# Fitting a minibinder to a Pantoea YCII-related protein

The surface covered by this binder was mostly helical, with exposed hydrophobic side chains set among charged and polar ones. It belonged to a YCII-related domain-containing protein from Pantoea, and the sequence used may represent just one domain.

Target sequence: MLFAVRFYDRADRADIRKIYMDAHLQWLESVRSGVLIAGSLREHATAHPDGALWIVEAESKEAVETLLKQDPFWQVGLRHNVDIRLWSKAFDSPVTL

Starting minibinder, 63 residues: QNLSYAELYAFLINLQMLAAKAMQIADEGMSPEEKEKLLEFFDKIILAVKKELEKQNGEESNQ

Here is the predicted structure of the unmutated complex.
Amino acid sequence: MLFAVRFYDRADRADIRKIYMDAHLQWLESVRSGVLIAGSLREHATAHPDGALWIVEAESKEAVETLLKQDPFWQVGLRHNVDIRLWSKAFDSPVTL
Amino acid sequence: QNLSYAELYAFLINLQMLAAKAMQIADEGMSPEEKEKLLEFFDKIILAVKKELEKQNGEESNQ
Repeated sequence: MLFAVRFYDRADRADIRKIYMDAHLQWLESVRSGVLIAGSLREHATAHPDGALWIVEAESKEAVETLLKQDPFWQVGLRHNVDIRLWSKAFDSPVTL
Repeated sequence: QNLSYAELYAFLINLQMLAAKAMQIADEGMSPEEKEKLLEFFDKIILAVKKELEKQNGEESNQ
């Protein structure tokens, strides 16, 4: 199953994003078989990120919850909230970015 | 005994990983104020190591 995972970051914690970025990226690389697309969200081109959007392949919503809790960004309290929804491709062709 | 750039970078990542896991464990047994102080402690150490890494490799402004 595919899930869209939308993170909402704490506004008062932008500094910890920089501090823990290397660990976050290394962790993401280690789970790329499940977290198929990962990226930050921001309001406009020059804004600091205020969240993230992932596309995750997992057996259940519970498996997604277990996975995301391993993320250094989650562990240090950067993420204020998360929304997890089932996601479906509009087209059958592979997605490329 | 001087660490290579690669060894120091690996240490930096492992330090961040360890600090993050410590913060997750602290959620169960520490007050919000104690958790904030612990995070500040780790942040200071990690920033000091990052600054040393930047000095050894020349300058990379903000990314």

The binder laid two helices across the site. The first, carrying Q16, M17, A20 and Q24, reached from target I19, Y20 and D22 across to P72 and Q75. The second gathered its L39, D43, I46, L47 and K50 around target I19 and Y20.

All structures and changes in binding described here were predicted by a computational model, not measured. A script chose the mutations, applying them each time to the running best.

## S61->K

The first design, S61->K, ranked about the same as the starting binder and was set aside. Position 61 lay at the far end of the binder's second helix, where neither serine nor lysine kept up any contact with the target.

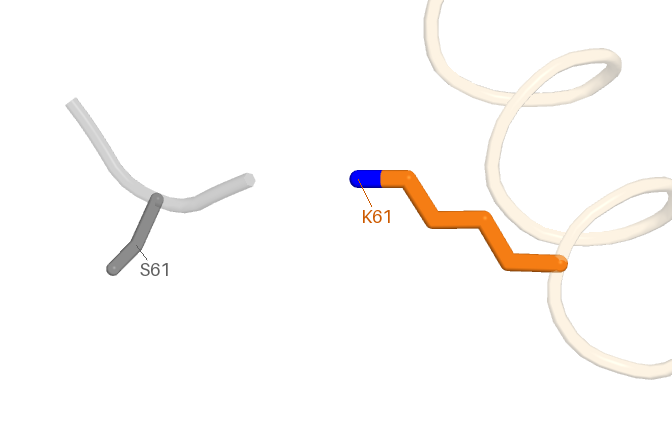
Binder S61->K, with the old side chain in gray and the new in orange; target residues, blue in close-ups, are too distant to appear here. Here and below, any dashes link polar atoms that lie close in one sampled model; the description keeps to bonds found in a majority of the models.

## I46->Y

With I46->Y, predicted affinity fell sharply. The isoleucine, on the binder's second helix, had rested against target I19 and Y20, and the mutant could not be placed confidently on the target. Tyrosine's long, rigid side chain was probably too much for that space.

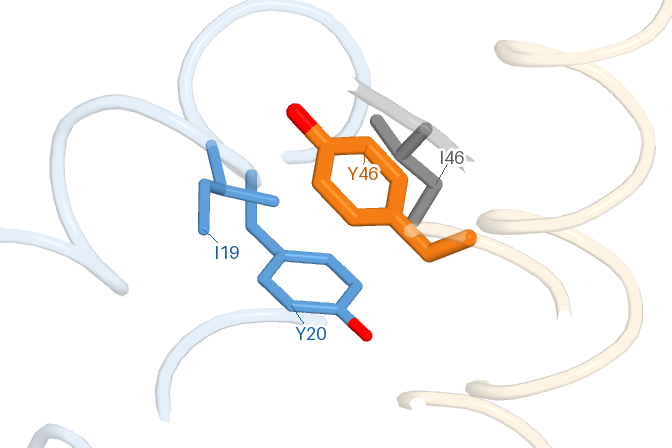
Binder I46->Y beside target I19 and Y20.

## A20->W

The A20->W design ranked far worse than the running best. Binder A20 had tucked its methyl group against target P72 and Q75, while tryptophan gave no reliable binding arrangement. An interface alanine often marks a close approach between backbones, so a large ring here may have forced the proteins apart.

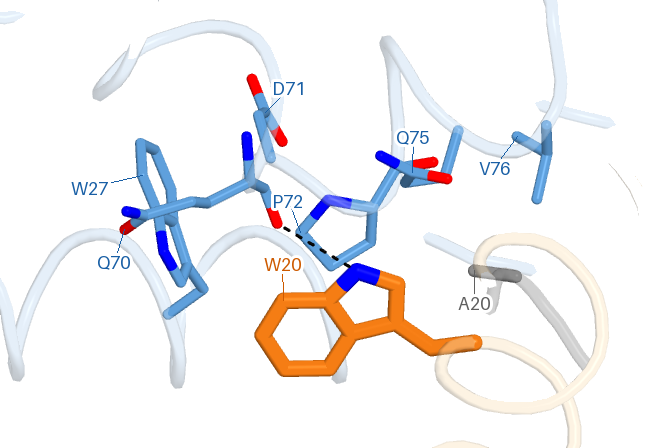
Binder A20->W among target W27, P72, Q75, V76 and their neighbours.

## Q16->L

Q16->L was expected to make a much weaker binder. This first-helix glutamine had hydrogen-bonded to target D22 and to the backbone of target I19 and A23. Leucine still lay against target I19, Y20 and A23, but its side chain could form no hydrogen bonds.

Nearby contacts shifted too, and binder D43 lost its bond to target Y20. The likely lesson was that hydrophobic contact could not replace the glutamine's polar network.

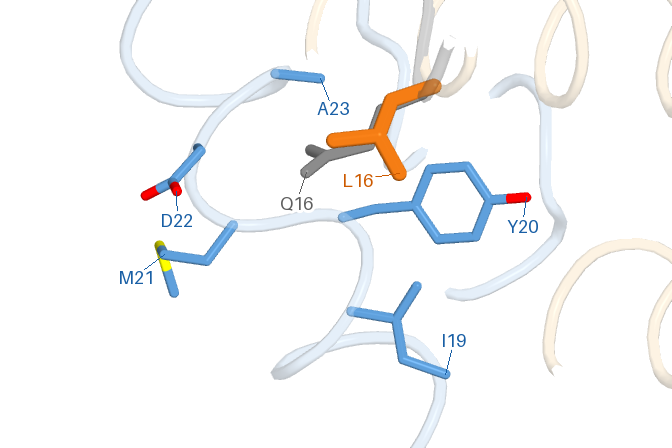
Binder Q16->L alongside the target stretch from I19 to A23.

## M17->H

Predicted affinity rose with M17->H, and this design became the running best. The methionine on the binder's first helix had leaned on target A23, Q26 and W27. Histidine kept the A23 contact, gave up W27 and formed a hydrogen bond to Q26. A ring able to both pack and hydrogen-bond plausibly suited this partly polar patch.

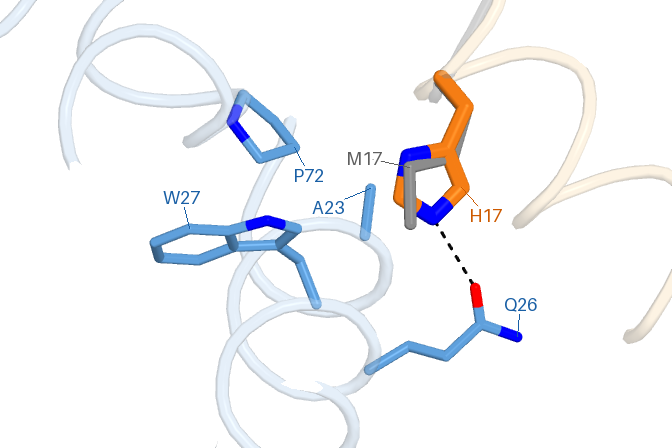
Binder M17->H with target A23, Q26, W27 and P72.

## Q24->A

Made on the design now carrying H17, Q24->A left predicted binding essentially unchanged and was not kept. Alanine still touched target Q75, but the glutamine's hydrogen bonds to Q75 and the target K69 backbone were gone. Those bonds apparently added little, perhaps because water could satisfy the same groups.

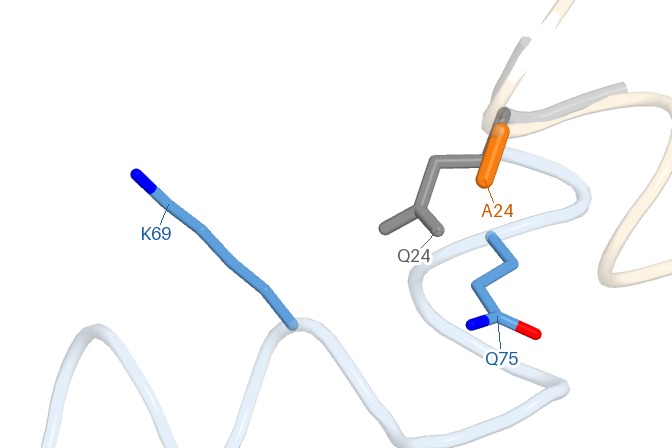
Binder Q24->A near target K69 and Q75.

## Q24->T + I46->W

The pair Q24->T + I46->W was predicted to bind far worse. Binder Q24 had bonded to target K69 and Q75, and binder I46 had covered target I19 and Y20; afterwards, the modelled complex was too uncertain to read. Crowding at position 46 would fit the earlier tyrosine result, although the threonine's share could not be separated.

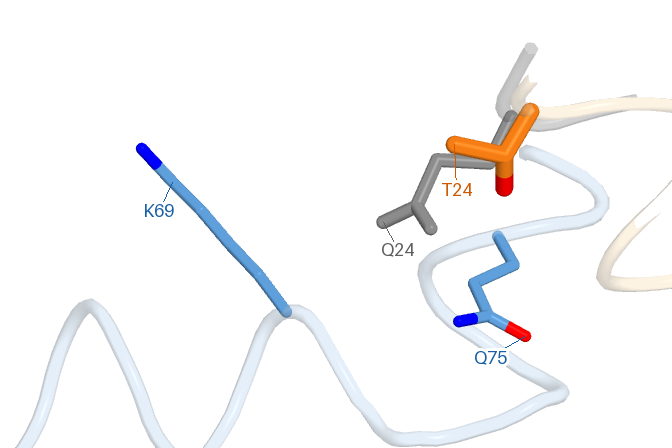
Binder Q24->T, one mutation of the pair, with target K69 and Q75.

## E36->K + L47->V

Combining E36->K + L47->V on the second helix made no clear difference to the ranking, so the running best stood. Reversing the charge at binder position 36 removed a salt bridge to target R13, while valine preserved the leucine's contact with target I19. In this combination, the salt bridge looked dispensable.

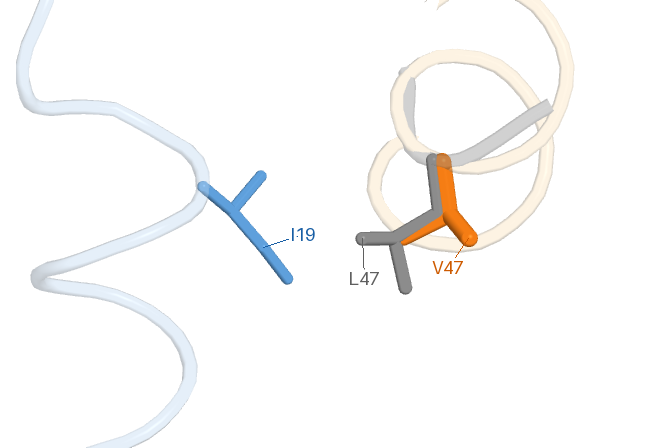
Binder L47->V next to target I19.

## L12->F + E36->Q

Predicted affinity held level for L12->F + E36->Q, and neither mutation was carried forward. Binder L12 had only grazed target D22, whereas phenylalanine settled against it. Glutamine at position 36 reduced the salt bridge with target R13 to a faint contact.

Elsewhere, binder L39 reached target V76, while binder Q16 and K50 lost some hydrogen bonding. The gains and losses may have cancelled.

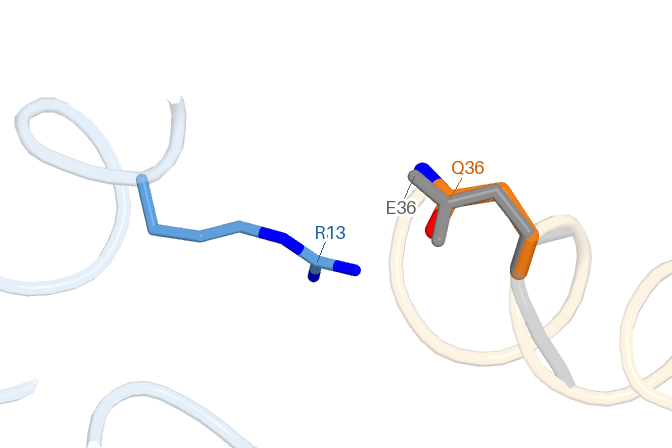
Binder E36->Q with target R13.

## E36->Y

E36->Y also ranked alongside the running best without replacing it. Tyrosine merely brushed target R13, where glutamate had made a salt bridge. Binder L39 again picked up target V76, and binder Q16 lost its bond to the target D22 backbone. A negative charge at position 36 seemed optional.

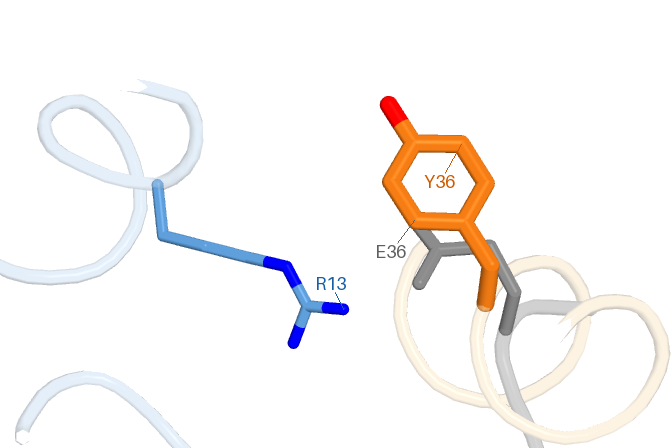
Binder E36->Y with target R13.

## A20->I

A large drop in predicted affinity followed A20->I. Alanine's close fit against target P72 and Q75 gave way to a complex with no dependable geometry. Isoleucine is much smaller than tryptophan, yet it branches right beside the backbone, and the result suggested that even this bulk was too much.

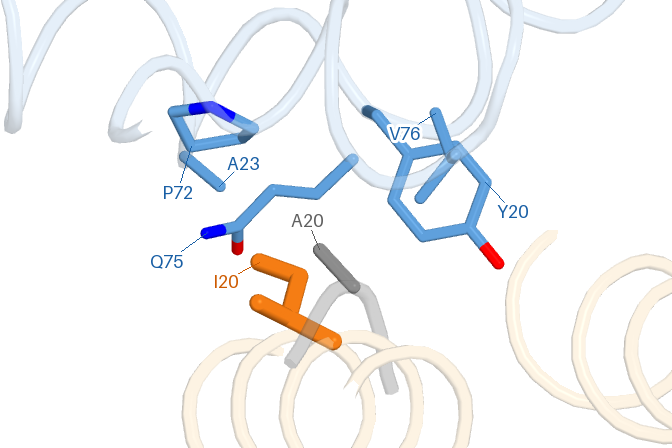
Binder A20->I among target Y20, A23, P72, Q75 and V76.

## L47->R

The L47->R design was expected to bind about as well as the running best and was not adopted. Arginine exchanged the leucine's hydrophobic contact with target I19 for a salt bridge to target D15. Meanwhile, target Y20 gained contact with binder A20 but lost its packing with binder L39 and its hydrogen bond to binder D43. The new charge pair appeared to be an even trade.

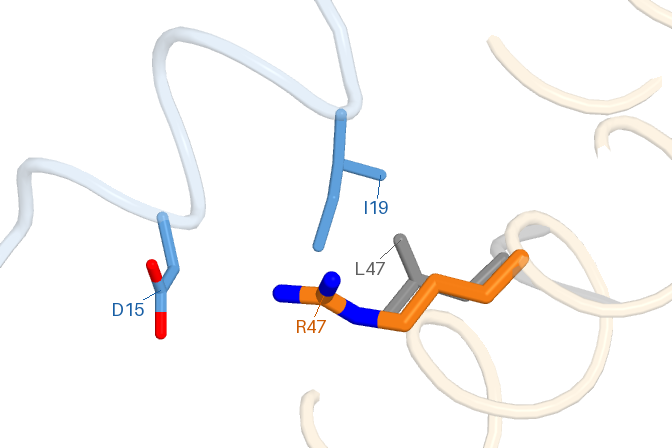
Binder L47->R with target D15 and I19.

## A19->M + M23->E

Together, A19->M + M23->E on the first helix ranked far worse. Binder A19 had sat against target Y20, and binder M23 had skimmed target Q75 and V76. No trustworthy placement emerged for the mutant. Methionine may have crowded target Y20, or glutamate may have put a charge too near hydrophobic V76, but this design could not distinguish the two.

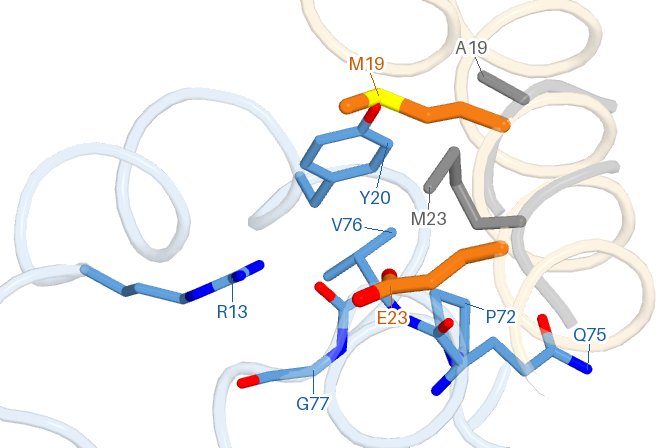
Binder A19->M + M23->E, overlaid on the earlier design's pose, with target residues including Y20, Q75 and V76.

## I46->L

I46->L left the ranking about where it was, and isoleucine stayed. Leucine met the same target residues, I19 and Y20. Other contacts shuffled: binder E36 gained a salt bridge to target R10, for example, while binder Q16 lost its bonds to target D22. Set against the aromatic replacements, this suggested that size mattered more at position 46 than the exact branching.

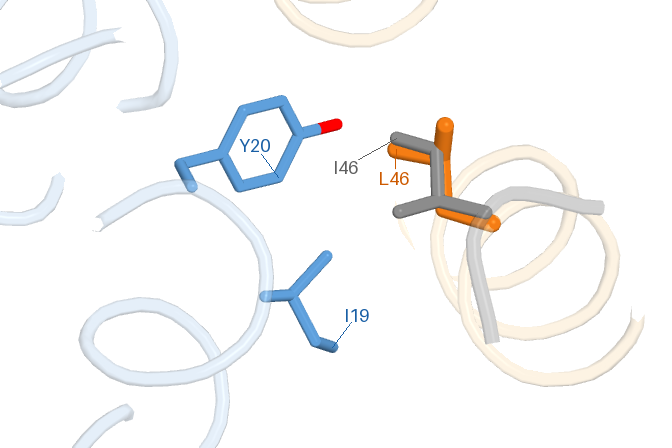
Binder I46->L beside target I19 and Y20.

## Q16->N + Q24->N

Shortening two glutamines with Q16->N + Q24->N gave a design predicted to bind much worse. Binder Q16 had hydrogen-bonded to target I19, D22 and A23, and binder Q24 to target K69 and Q75. With the asparagines, the binder's position became uncertain.

Asparagine keeps the amide but is a carbon shorter. Lost reach at position 16 was the likelier cause, since position 24 had tolerated alanine, though neither asparagine was tested alone.

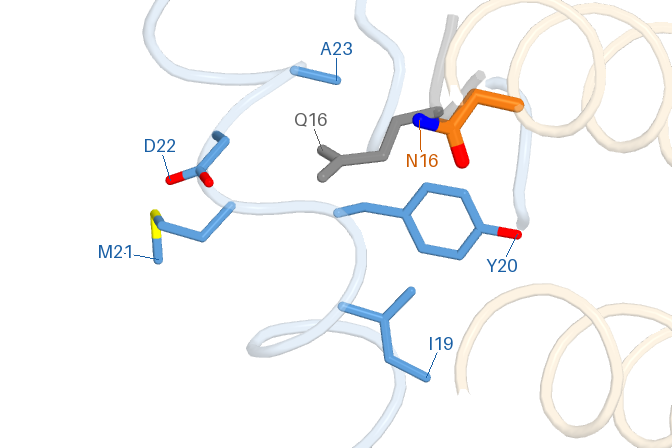
Binder Q16->N alongside target residues I19 through A23.

## H17->W

With H17->W, predicted affinity was roughly unchanged, so histidine remained. Tryptophan retained the contact with target A23 and the hydrogen bond to target Q26, and also reached target W27 and P72. However, binder Q24 lost its bonds to target K69 and Q75, as did binder K50 to the target I19 backbone. There was room for the larger ring, but those losses may have offset its extra packing.

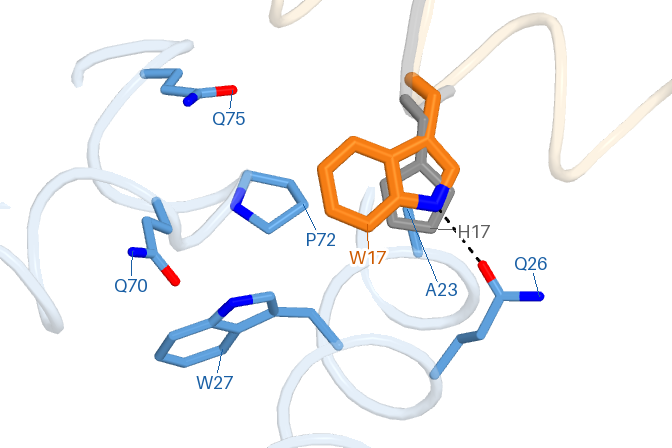
Binder H17->W with target residues including A23, Q26, W27 and P72.

## I13->V + D27->N

The I13->V + D27->N design was expected to be a stronger binder and became the running best. Valine kept the isoleucine's contact with target Q26 and added target D22. Binder position 27 had no lasting target contact before or after, although the mutation removed a negative charge.

On the binder's second helix, E36 gained a salt bridge to target R10, and D43 gained one to target R13 while losing its hydrogen bond to target Y20. A small shift in how the binder sat might explain this, but neither mutation could be credited alone.

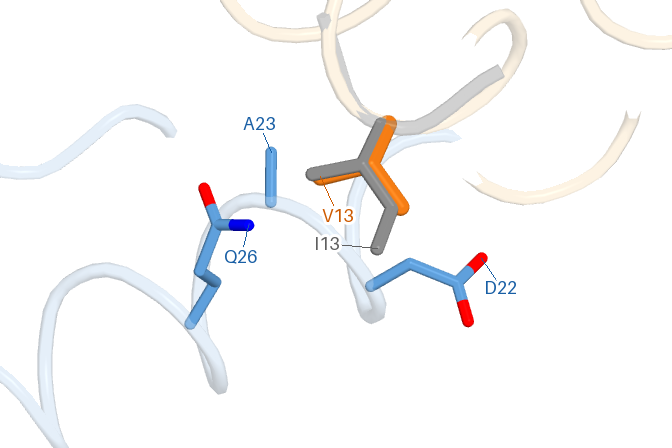
Binder I13->V with target D22, A23 and Q26.

## The final design: I13->V + M17->H + D27->N

The best design overall carried I13->V + M17->H + D27->N. It ranked far better than the starting binder, and its interface was predicted with confidence.

Final sequence: QNLSYAELYAFLVNLQHLAAKAMQIANEGMSPEEKEKLLEFFDKIILAVKKELEKQNGEESNQ

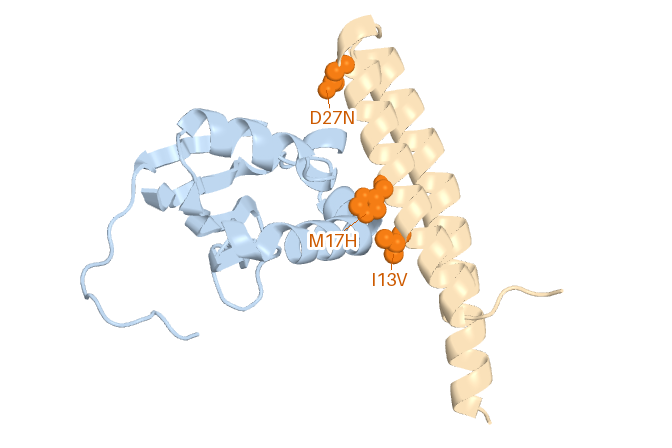
The final complex, with the target pale blue, the binder pale orange and the side chains from I13->V + M17->H + D27->N as orange spheres.

## What this target wanted from a binder

On the binder's first helix, the predictions favored glutamine at position 16, hydrogen-bonding to target D22 and the nearby backbone. At 17 they favored a ring that could bond to target Q26, with histidine and tryptophan about equal. Position 20 did best as alanine, close against target P72 and Q75. Valine at 13 and asparagine at 27 were supported only as a pair.

On the second helix, they favored a medium aliphatic side chain at 46, isoleucine or leucine, over target I19 and Y20. Binder L39, D43 and K50 surrounded that patch but were never varied. Binder positions 24, 36 and 47 were more forgiving, each giving up a contact in some design with little predicted cost.

The changes to avoid, by these predictions, were bulk at binder position 20, large aromatics at 46 and loss of the glutamine at 16, along with the combination of methionine at 19 and glutamate at 23.